# Reading a Minibinder Interface, Substitution by Substitution

Our target is a type I restriction enzyme R protein N-terminal domain-containing protein from Fibrobacter: MTHETLYDPIRKKDVPATPEEHVRQATIRFLLDVVKVPAHLITVEFGLCAIEPATDDRVDIIVNNFREGSPLDKPWLLVECKAPGEYTWDSLQVQLNRYLKVLTPKYVMLALGDATAYFEYDAATRRFSKIVGLPIF

Our starting design is a minibinder of 94 residues: NLNQLSSGSGSGMPLSIKEQIEELMEELRRRGVPEDLVEEVREVYEEERMSKFEAEGMISGIVTIIREYPRNLPARLRIYLRANRRELRRRRAQ

Predicted structure:
């Protein structure tokens, strides 16, 4: 247990400074400062029960679409954050596949500390393909 | 599992910022950008000693150009790289 905290500008509170929280907060700054996502479109710890009542799953970060009237199941971006050593590729794919049964985001980002992966939904194949990075919002 | 990640094992592997620059360069080659301009992306990253945030900004900017100007990509990229390098140097001179 750490006694250090980080300020979360989306949730507007101090949160425990765990290794994963450092990754999450760095990712939030990336979305705000580099991708230029408006803060009000970012949701941290989004509960999937808003779409699928039977699940208790939560997604680390969701970026909603700006102009859609119904953004819940088709957000602009889904982000999963993990600290180094707290995942395997297989465990991450299992977790993401659960989320992707409920959501069809335009983009997926895996924020894994010193490494990152990005994917884009291809409607023709109904699959996600690896991309080199996110466009500016 | 209808919305699963595509491609074979290992093909979604996370990349460091330097590896992301290399993948961006390969994407530009695949789109027909002249090699001297593709190499300029690496040169800006290395010669300007870009921080992680600065490099992420350049990557996102170039990805945006690829999507918005696919038919005029080399000309737009050249303009962007010159402007980006000039802006980096201006900020560091202050």
């Amino acid at each position: 247990m750490t006694h250090e905290t980080l300020y979360d500008p989306i949730r507007k509170k101090d949160v425990p400074a765990t290794p994963e929280e450092h990754v999450r907060q760095a990712t939030i700054r990336f979305l705000l400062d580099v991708v230029k996502v408006p803060a009000h479109l970012i949701t941290v710890e989004f509960g999937l029960c808003a779409i699928e009542p039977a699940t208790d799953d939560r997604v680390d970060i969701i970026v909603n679409n700006f102009r859609e009237g119904s953004p819940l199941d088709k957000p602009w971006l889904l982000v999963e954050c993990k600290a180094p050593g707290e995942y395997t590729w297989d465990s991450l794919q299992v977790q993401l596949n659960r989320y992707l049964k409920v959501l069809t985001p335009k983009y997926v980002m895996l924020a894994l500390g010193d490494a990152t992966a990005y994917f884009e939904y291809d409607a023709a194949t109904r699959r996600f393909s690896k991309i080199v990075g996110l466009p500016i919002f | 599992n209808l919305n699963q990640l595509s491609s074979g094992s290992g093909s979604g592997m996370p990349l460091s910022i330097k590896e992301q620059i290399e993948e961006l360069m390969e994407e530009l080659r695949r789109r027909g950008v002249p090699e001297d301009l593709v190499e300029e992306v690496r040169e800006v990253y290395e010669e300007e000693r870009m921080s992680k945030f600065e490099a992420e900004g350049m990557i996102s900017g170039i990805v945006t150009i690829i999507r918005e100007y696919p038919r005029n990509l080399p000309a737009r990229l050249r303009i962007y790289l010159r402007a980006n390098r000039r802006e980096l140097r201006r900020r560091r001179a202050q």

The binder meets the site in two regions. Its N-terminal loop lies along the target's strands, touching Thr116, Phe119, Phe128 and Lys130. Its third helix rests against target Phe30 and Val34 and the loop from Gly133 to Ile136, reaching as far as Tyr107 and Glu120.

All structures and binding effects here are computed, and it would take experiments to confirm them. We compare each candidate with the parent sequence, meaning the best design so far.

## 1. Thr64Tyr

Thr64Tyr: good idea or bad idea for binding? Bad idea; predicted binding drops sharply. In the binder's third helix, Thr64 hydrogen-bonds to the backbone of target Ile136. Tyrosine packs against that residue but loses the bond, probably because its hydroxyl sits too far out. Binder Met13 also loses its backbone hydrogen bond to target Lys130.

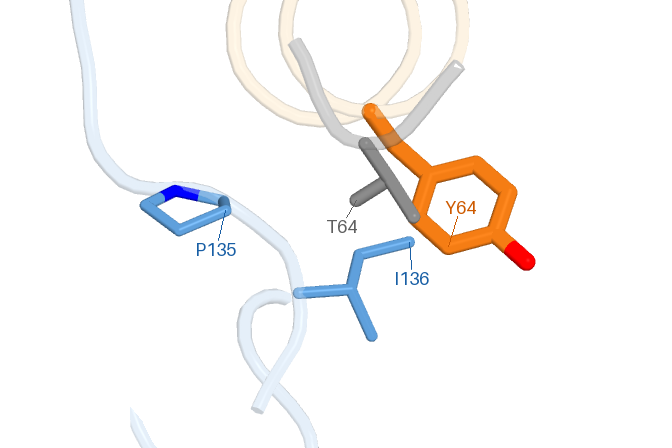
Thr64Tyr beside target Pro135 and Ile136, with the old side chain gray, the new one orange and target residues blue. Dashes in these pictures mark polar contacts in a single prediction; the text follows the consensus of the predictions, so the two can differ.

## 2. Ser60Leu/Val63Asp

Would Ser60Leu/Val63Asp make a stronger or a weaker binder? Much weaker, the prediction says. In the parent's third helix, Ser60 hydrogen-bonds to the backbone of target Leu134, and Val63 lies against target Gly133, Leu134 and Pro135. The candidate cannot be placed reliably, so its contacts are unknown. A carboxylate on that nonpolar surface could be costly, as could leucine's bulk.

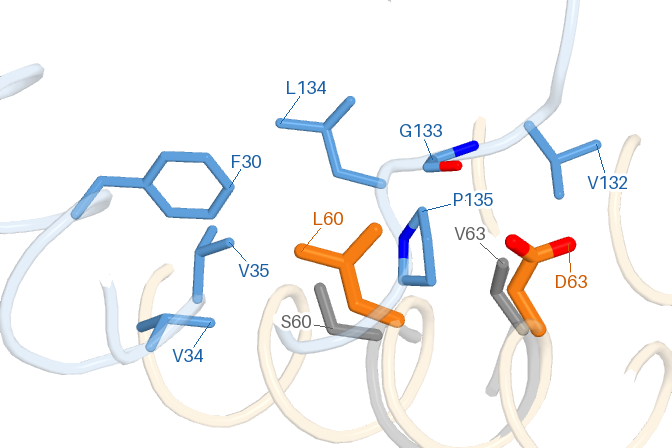
Ser60Leu/Val63Asp laid onto the parent's pose, near target Phe30, Val34, Leu134 and Pro135.

## 3. Glu56Phe/Arg67Glu

True or false: would Glu56Phe/Arg67Glu cost some binding? True, and the predicted loss is large. Binder position 56 touches target Phe30 with either side chain. Farther along the helix, Glu67 keeps arginine's contacts with target Tyr107 and Pro135, but the salt bridge to target Glu120 becomes a meeting of negative charges. Repulsion is the likely cause, though the substitutions are not tested separately.

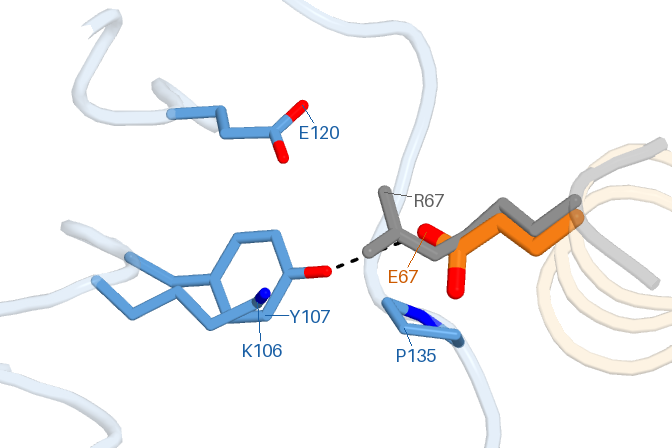
Arg67Glu among target Lys106, Tyr107, Glu120 and Pro135.

## 4. Glu23Arg

Does Glu23Arg retain, exceed or fall short of the parent's binding? It is predicted to fall short. Glu23, in the binder's first helix, only grazes target Val132. Arginine brings a positive charge close to target Lys130, which seems to outweigh new contacts elsewhere. Even a peripheral residue can feel its neighbors' charges.

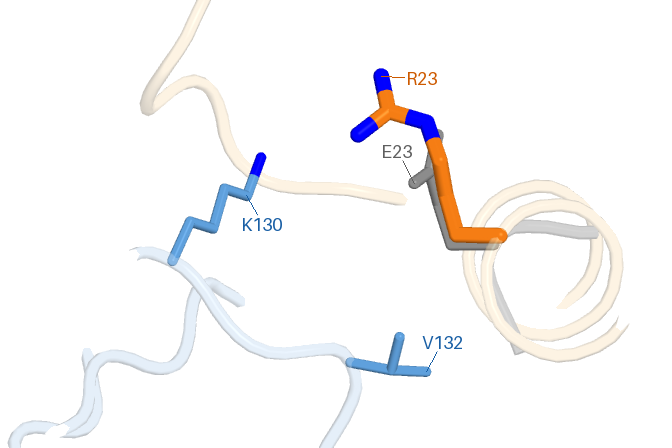
Glu23Arg near target Lys130 and Val132.

## 5. Pro14Ser/Ser60Tyr

How about Pro14Ser/Ser60Tyr, good idea or bad? Bad; computed binding falls steeply. The binder gives up a loop proline that rests on target Leu112 and Ala115, along with the serine that bonds to target Leu134. No trustworthy arrangement of the complex emerges. Tyrosine may be too large for position 60, and removing proline may loosen the loop.

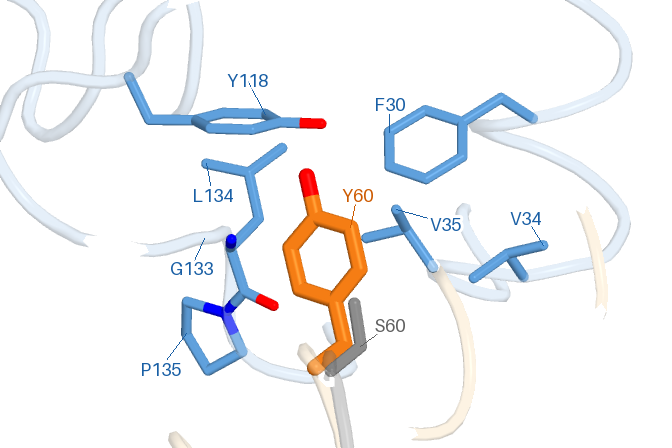
Ser60Tyr laid onto the parent's pose, near target Phe30, Val34, Tyr118 and Leu134.

## 6. Leu24Ser/Gly61Tyr

Is Leu24Ser/Gly61Tyr a stronger or a weaker candidate? Neither; it is modelled as about equivalent. Before and after, binder position 24 merely brushes target Val132, and position 61 does the same with target Ile136. These helical positions apparently have room for large changes in size.

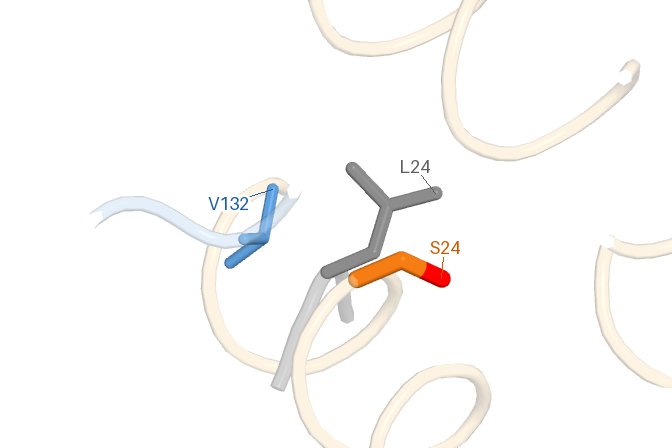
Leu24Ser beside target Val132.

## 7. Leu15Glu

True or false: does Leu15Glu give up some binding? False; predicted binding is retained. This binder loop residue pairs backbone to backbone with target Thr116, whichever side chain it carries. Glutamate still leans on target Lys130 and adds a salt bridge to it, while binder Met13 loses its bond to that lysine. The changes may offset each other, and exposed salt bridges are often worth little.

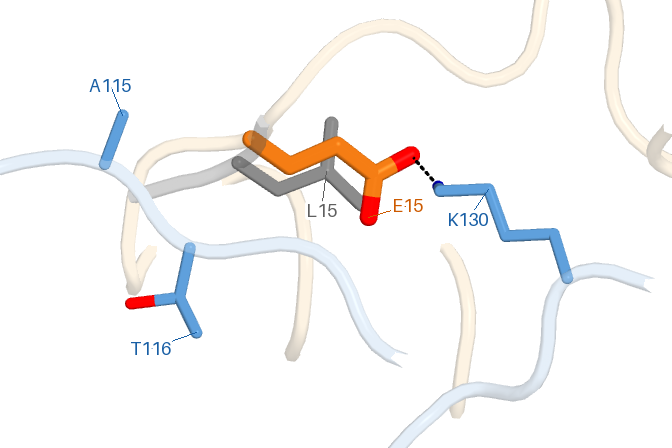
Leu15Glu with target Ala115, Thr116 and Lys130.

## 8. Gly12Asn/Arg67Trp

Will Gly12Asn/Arg67Trp match, beat or trail the parent sequence? It trails in computed binding. In the binder's loop, Asn12 packs against target Phe119, which glycine hardly reaches. Binder Trp67, however, finds no lasting partner, so arginine's contacts with target Tyr107, Glu120 and Pro135 disappear. That loss plausibly dominates.

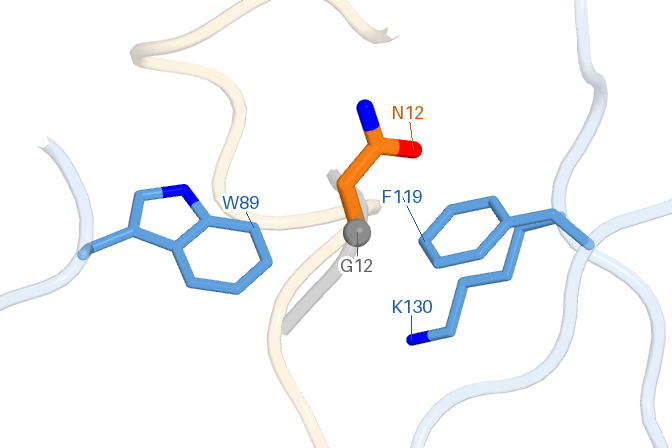
Gly12Asn near target Trp89, Phe119 and Lys130.

## 9. Thr64Leu

Now Thr64Leu: good idea or bad? Bad; expected affinity drops a long way. Like tyrosine, leucine touches target Ile136 without bonding to its backbone, and binder Met13 again loses its bond to target Lys130. Such similar results from different side chains suggest that threonine's short reach and hydroxyl suit this spot.

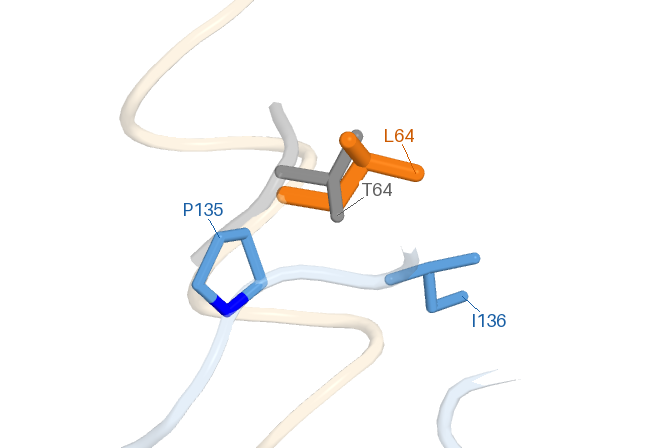
Thr64Leu beside target Pro135 and Ile136.

## 10. Gln4Tyr/Ser11Gln

Would Gln4Tyr/Ser11Gln bind more strongly or more weakly? Neither, by prediction. Both original loop residues only skim the target. Binder Tyr4 now meets target Phe119, while Gln11 makes no steady contact. Meanwhile binder Leu5 comes off target Phe128, so the loop may simply be trading contacts. The starting design remains the parent sequence.

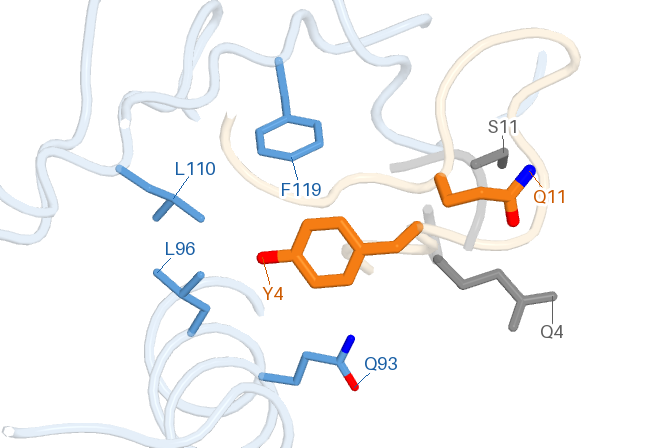
Gln4Tyr/Ser11Gln, with the old binder laid onto the new pose, near target Gln93, Leu96, Leu110 and Phe119.

## 11. Gln4Leu/Ser16Thr

True or false: would Gln4Leu/Ser16Thr weaken binding? False; predicted binding improves. Where binder Gln4 scarcely touches the surface, leucine settles among target Leu96, Leu100, Phe119 and Phe128, a hydrophobic patch well suited to a nonpolar side chain. Binder position 16 stays at the fringe of target Asp114 and Ala115, and binder Gln20 gains a hydrogen bond to the backbone of target Val132. The contacts point toward leucine, though they cannot apportion the gain. Both substitutions enter the parent sequence.

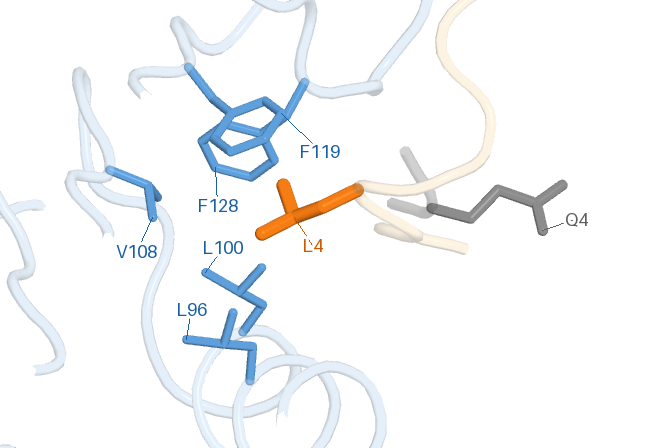
Gln4Leu, with the old binder laid onto the new pose, among target Leu96, Leu100, Val108, Phe119 and Phe128.

## 12. Gly57Tyr

Does Gly57Tyr retain, exceed or fall short of the new parent's binding? It exceeds it in the prediction. Glycine in the third helix hardly reaches target Val34, whereas the tyrosine ring packs against it. Replacing glycine may also steady the helix. Far away, binder Asn1 pairs with the backbone of target Phe128 and binder Leu2 engages target Gln93 and Val108, so the benefit may not be purely local. We carry Tyr57 forward.

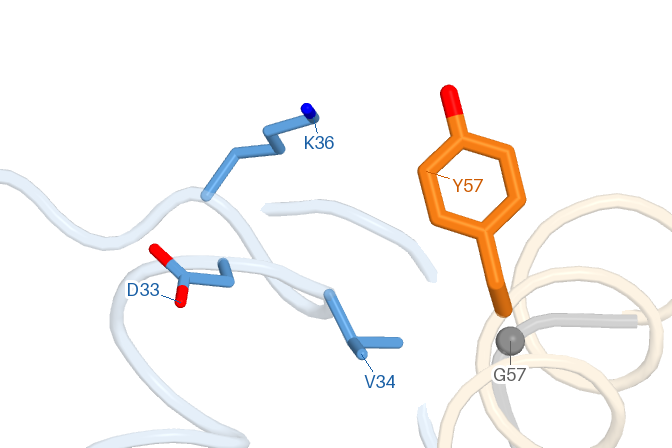
Gly57Tyr beside target Asp33, Val34 and Lys36.

## 13. Val63Phe/Arg67Pro

Val63Phe/Arg67Pro: a good move or a bad one? A bad one, with far lower predicted affinity. Binder Phe63 still touches target Gly133 and Pro135, exchanging Leu134 for Ile131. Binder Pro67 keeps none of arginine's contacts and, lacking a backbone NH, may distort the helix. The newly gained contacts of binder Asn1 and Leu2 vanish too.

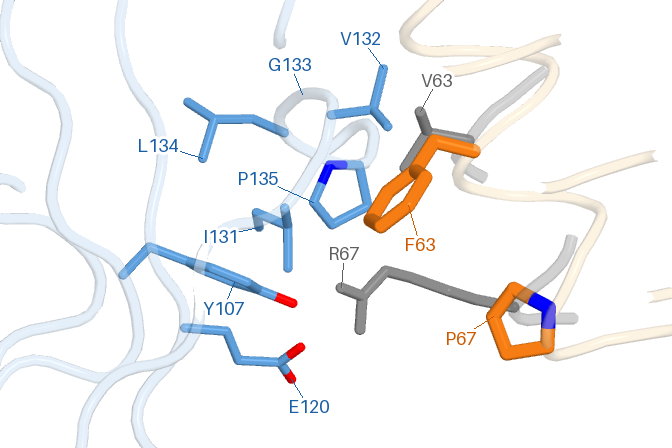
Val63Phe/Arg67Pro near target Tyr107, Glu120 and Ile131 through Pro135.

## 14. Met13Asp

Is Met13Asp stronger or weaker than its parent? Neither; computed binding is about the same. Binder Met13 bonds through its backbone to target Lys130, while aspartate only brushes target Trp89. That bond looks dispensable, which suggests that its loss is not the main trouble with the Thr64 substitutions. The parent keeps methionine.

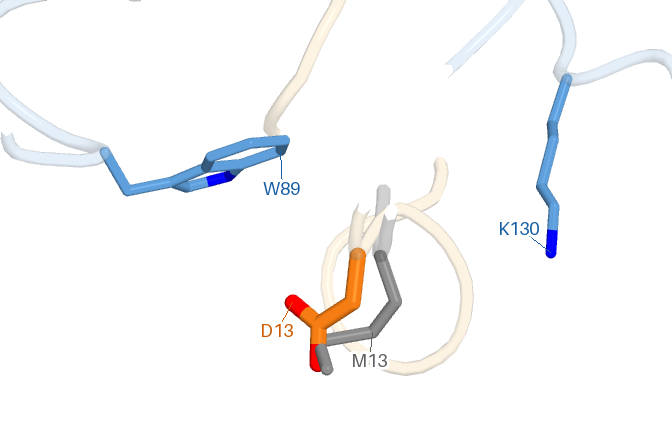
Met13Asp near target Trp89 and Lys130.

## 15. Leu4Asn/Leu15Trp

True or false: does Leu4Asn/Leu15Trp cost binding? False; it is predicted to hold steady. In the current parent, Leu4 sits against target Trp89, Leu92, Gln93 and Phe119, and asparagine abandons that packing. But binder Leu5 moves onto target Leu96, Leu100 and Phe119, and binder Trp15 rests on target Lys130 while preserving the backbone bond to Thr116. Either could compensate. The parent sequence stays as it is.

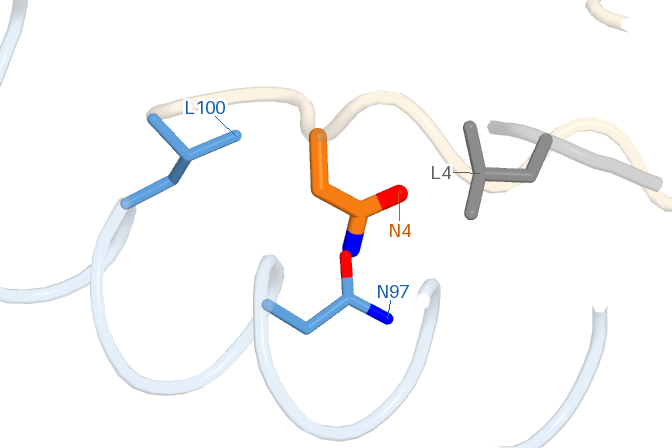
Leu4Asn, with the old binder laid onto the new pose, near target Asn97 and Leu100.

## 16. Leu5Tyr/Ser60Val

Will Leu5Tyr/Ser60Val match, beat or trail the parent? It beats it in modelled binding. Binder Leu5 only grazes target Asp90 and Gln93, whereas tyrosine packs against target Trp89 and hydrogen-bonds to the side chain and backbone of Asp90. Binder Val60 trades serine's hydrogen bond for nonpolar contact with target Phe30, Val34, Pro135 and Ile136. Compact valine may fit where leucine and tyrosine do not, although each comes paired with another substitution. Both changes are kept.

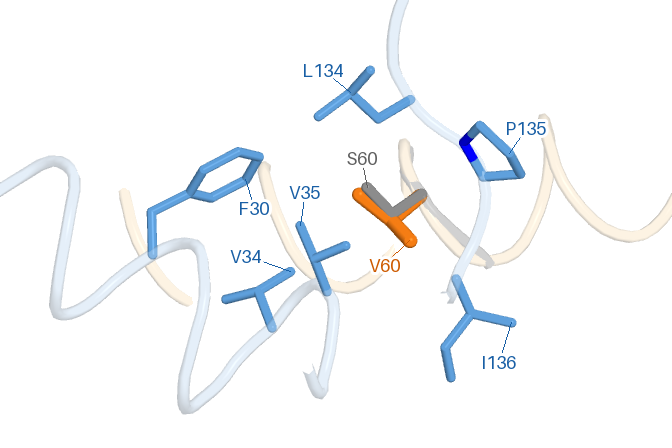
Ser60Val among target Phe30, Val34, Val35, Leu134, Pro135 and Ile136.

## 17. Leu4Met/Val63Arg

Leu4Met/Val63Arg: good idea or bad? Bad; predicted binding drops. Binder Met4 covers much the same patch as leucine, and Arg63 keeps valine's packing while adding a hydrogen bond to the backbone of target Gly133. One helical turn away, however, binder Arg67 leaves target Tyr107 and Glu120 for the backbone of Ile136. The new arginine may displace its neighbor through bulk or charge. Neither substitution is kept.

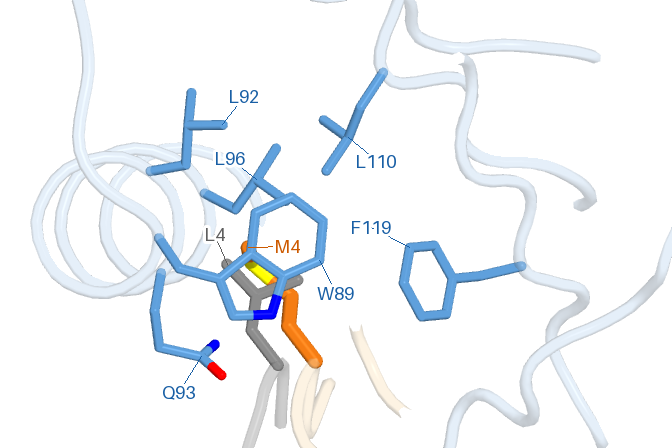
Leu4Met among target Trp89, Leu92, Gln93, Leu96, Leu110 and Phe119.

## What does this target want?

The best design is candidate 16, carrying Gln4Leu/Leu5Tyr/Ser16Thr/Gly57Tyr/Ser60Val. Its interface is modelled with confidence, and it is predicted to bind far better than the start.

Its sequence is: NLNLYSSGSGSGMPLTIKEQIEELMEELRRRGVPEDLVEEVREVYEEERMSKFEAEYMIVGIVTIIREYPRNLPARLRIYLRANRRELRRRRAQ

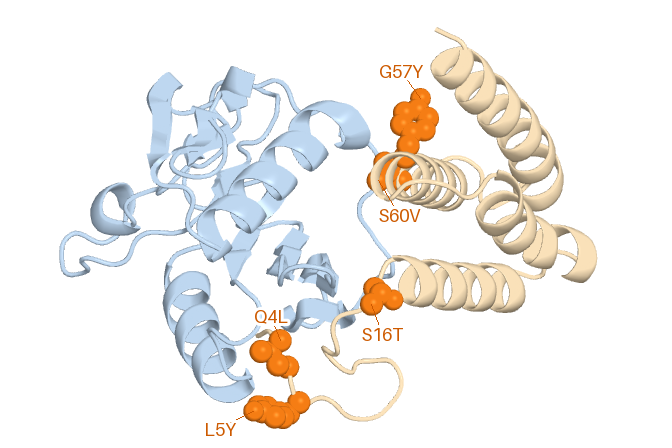
The final complex, with the target pale blue, the binder pale orange and side chains that differ from the start as orange spheres.

In the binder's N-terminal loop, the predictions favor leucines at positions 2 and 4 to cover the hydrophobic surface around target Phe119, with Tyr5 reaching target Trp89 and Asp90. This loop seems able to rearrange, and binder positions 13 and 15, which hydrogen-bond through their backbones, tolerate quite different side chains.

The third helix appears less forgiving. The predictions favor compact nonpolar valines at 60 and 63, threonine at 64 to bond with the backbone of target Ile136, and arginine at 67 to engage target Tyr107 and Glu120. They also favor tyrosine over glycine at 57, although its packing on target Val34 does not persist in the final model, leaving the reason uncertain.

They disfavor replacing binder Thr64 or Arg67, or placing like charges beside target Glu120 or Lys130. Candidates with large residues at binder position 60, or bulky or charged ones at 63, also have weaker predicted binding, though always alongside a second substitution.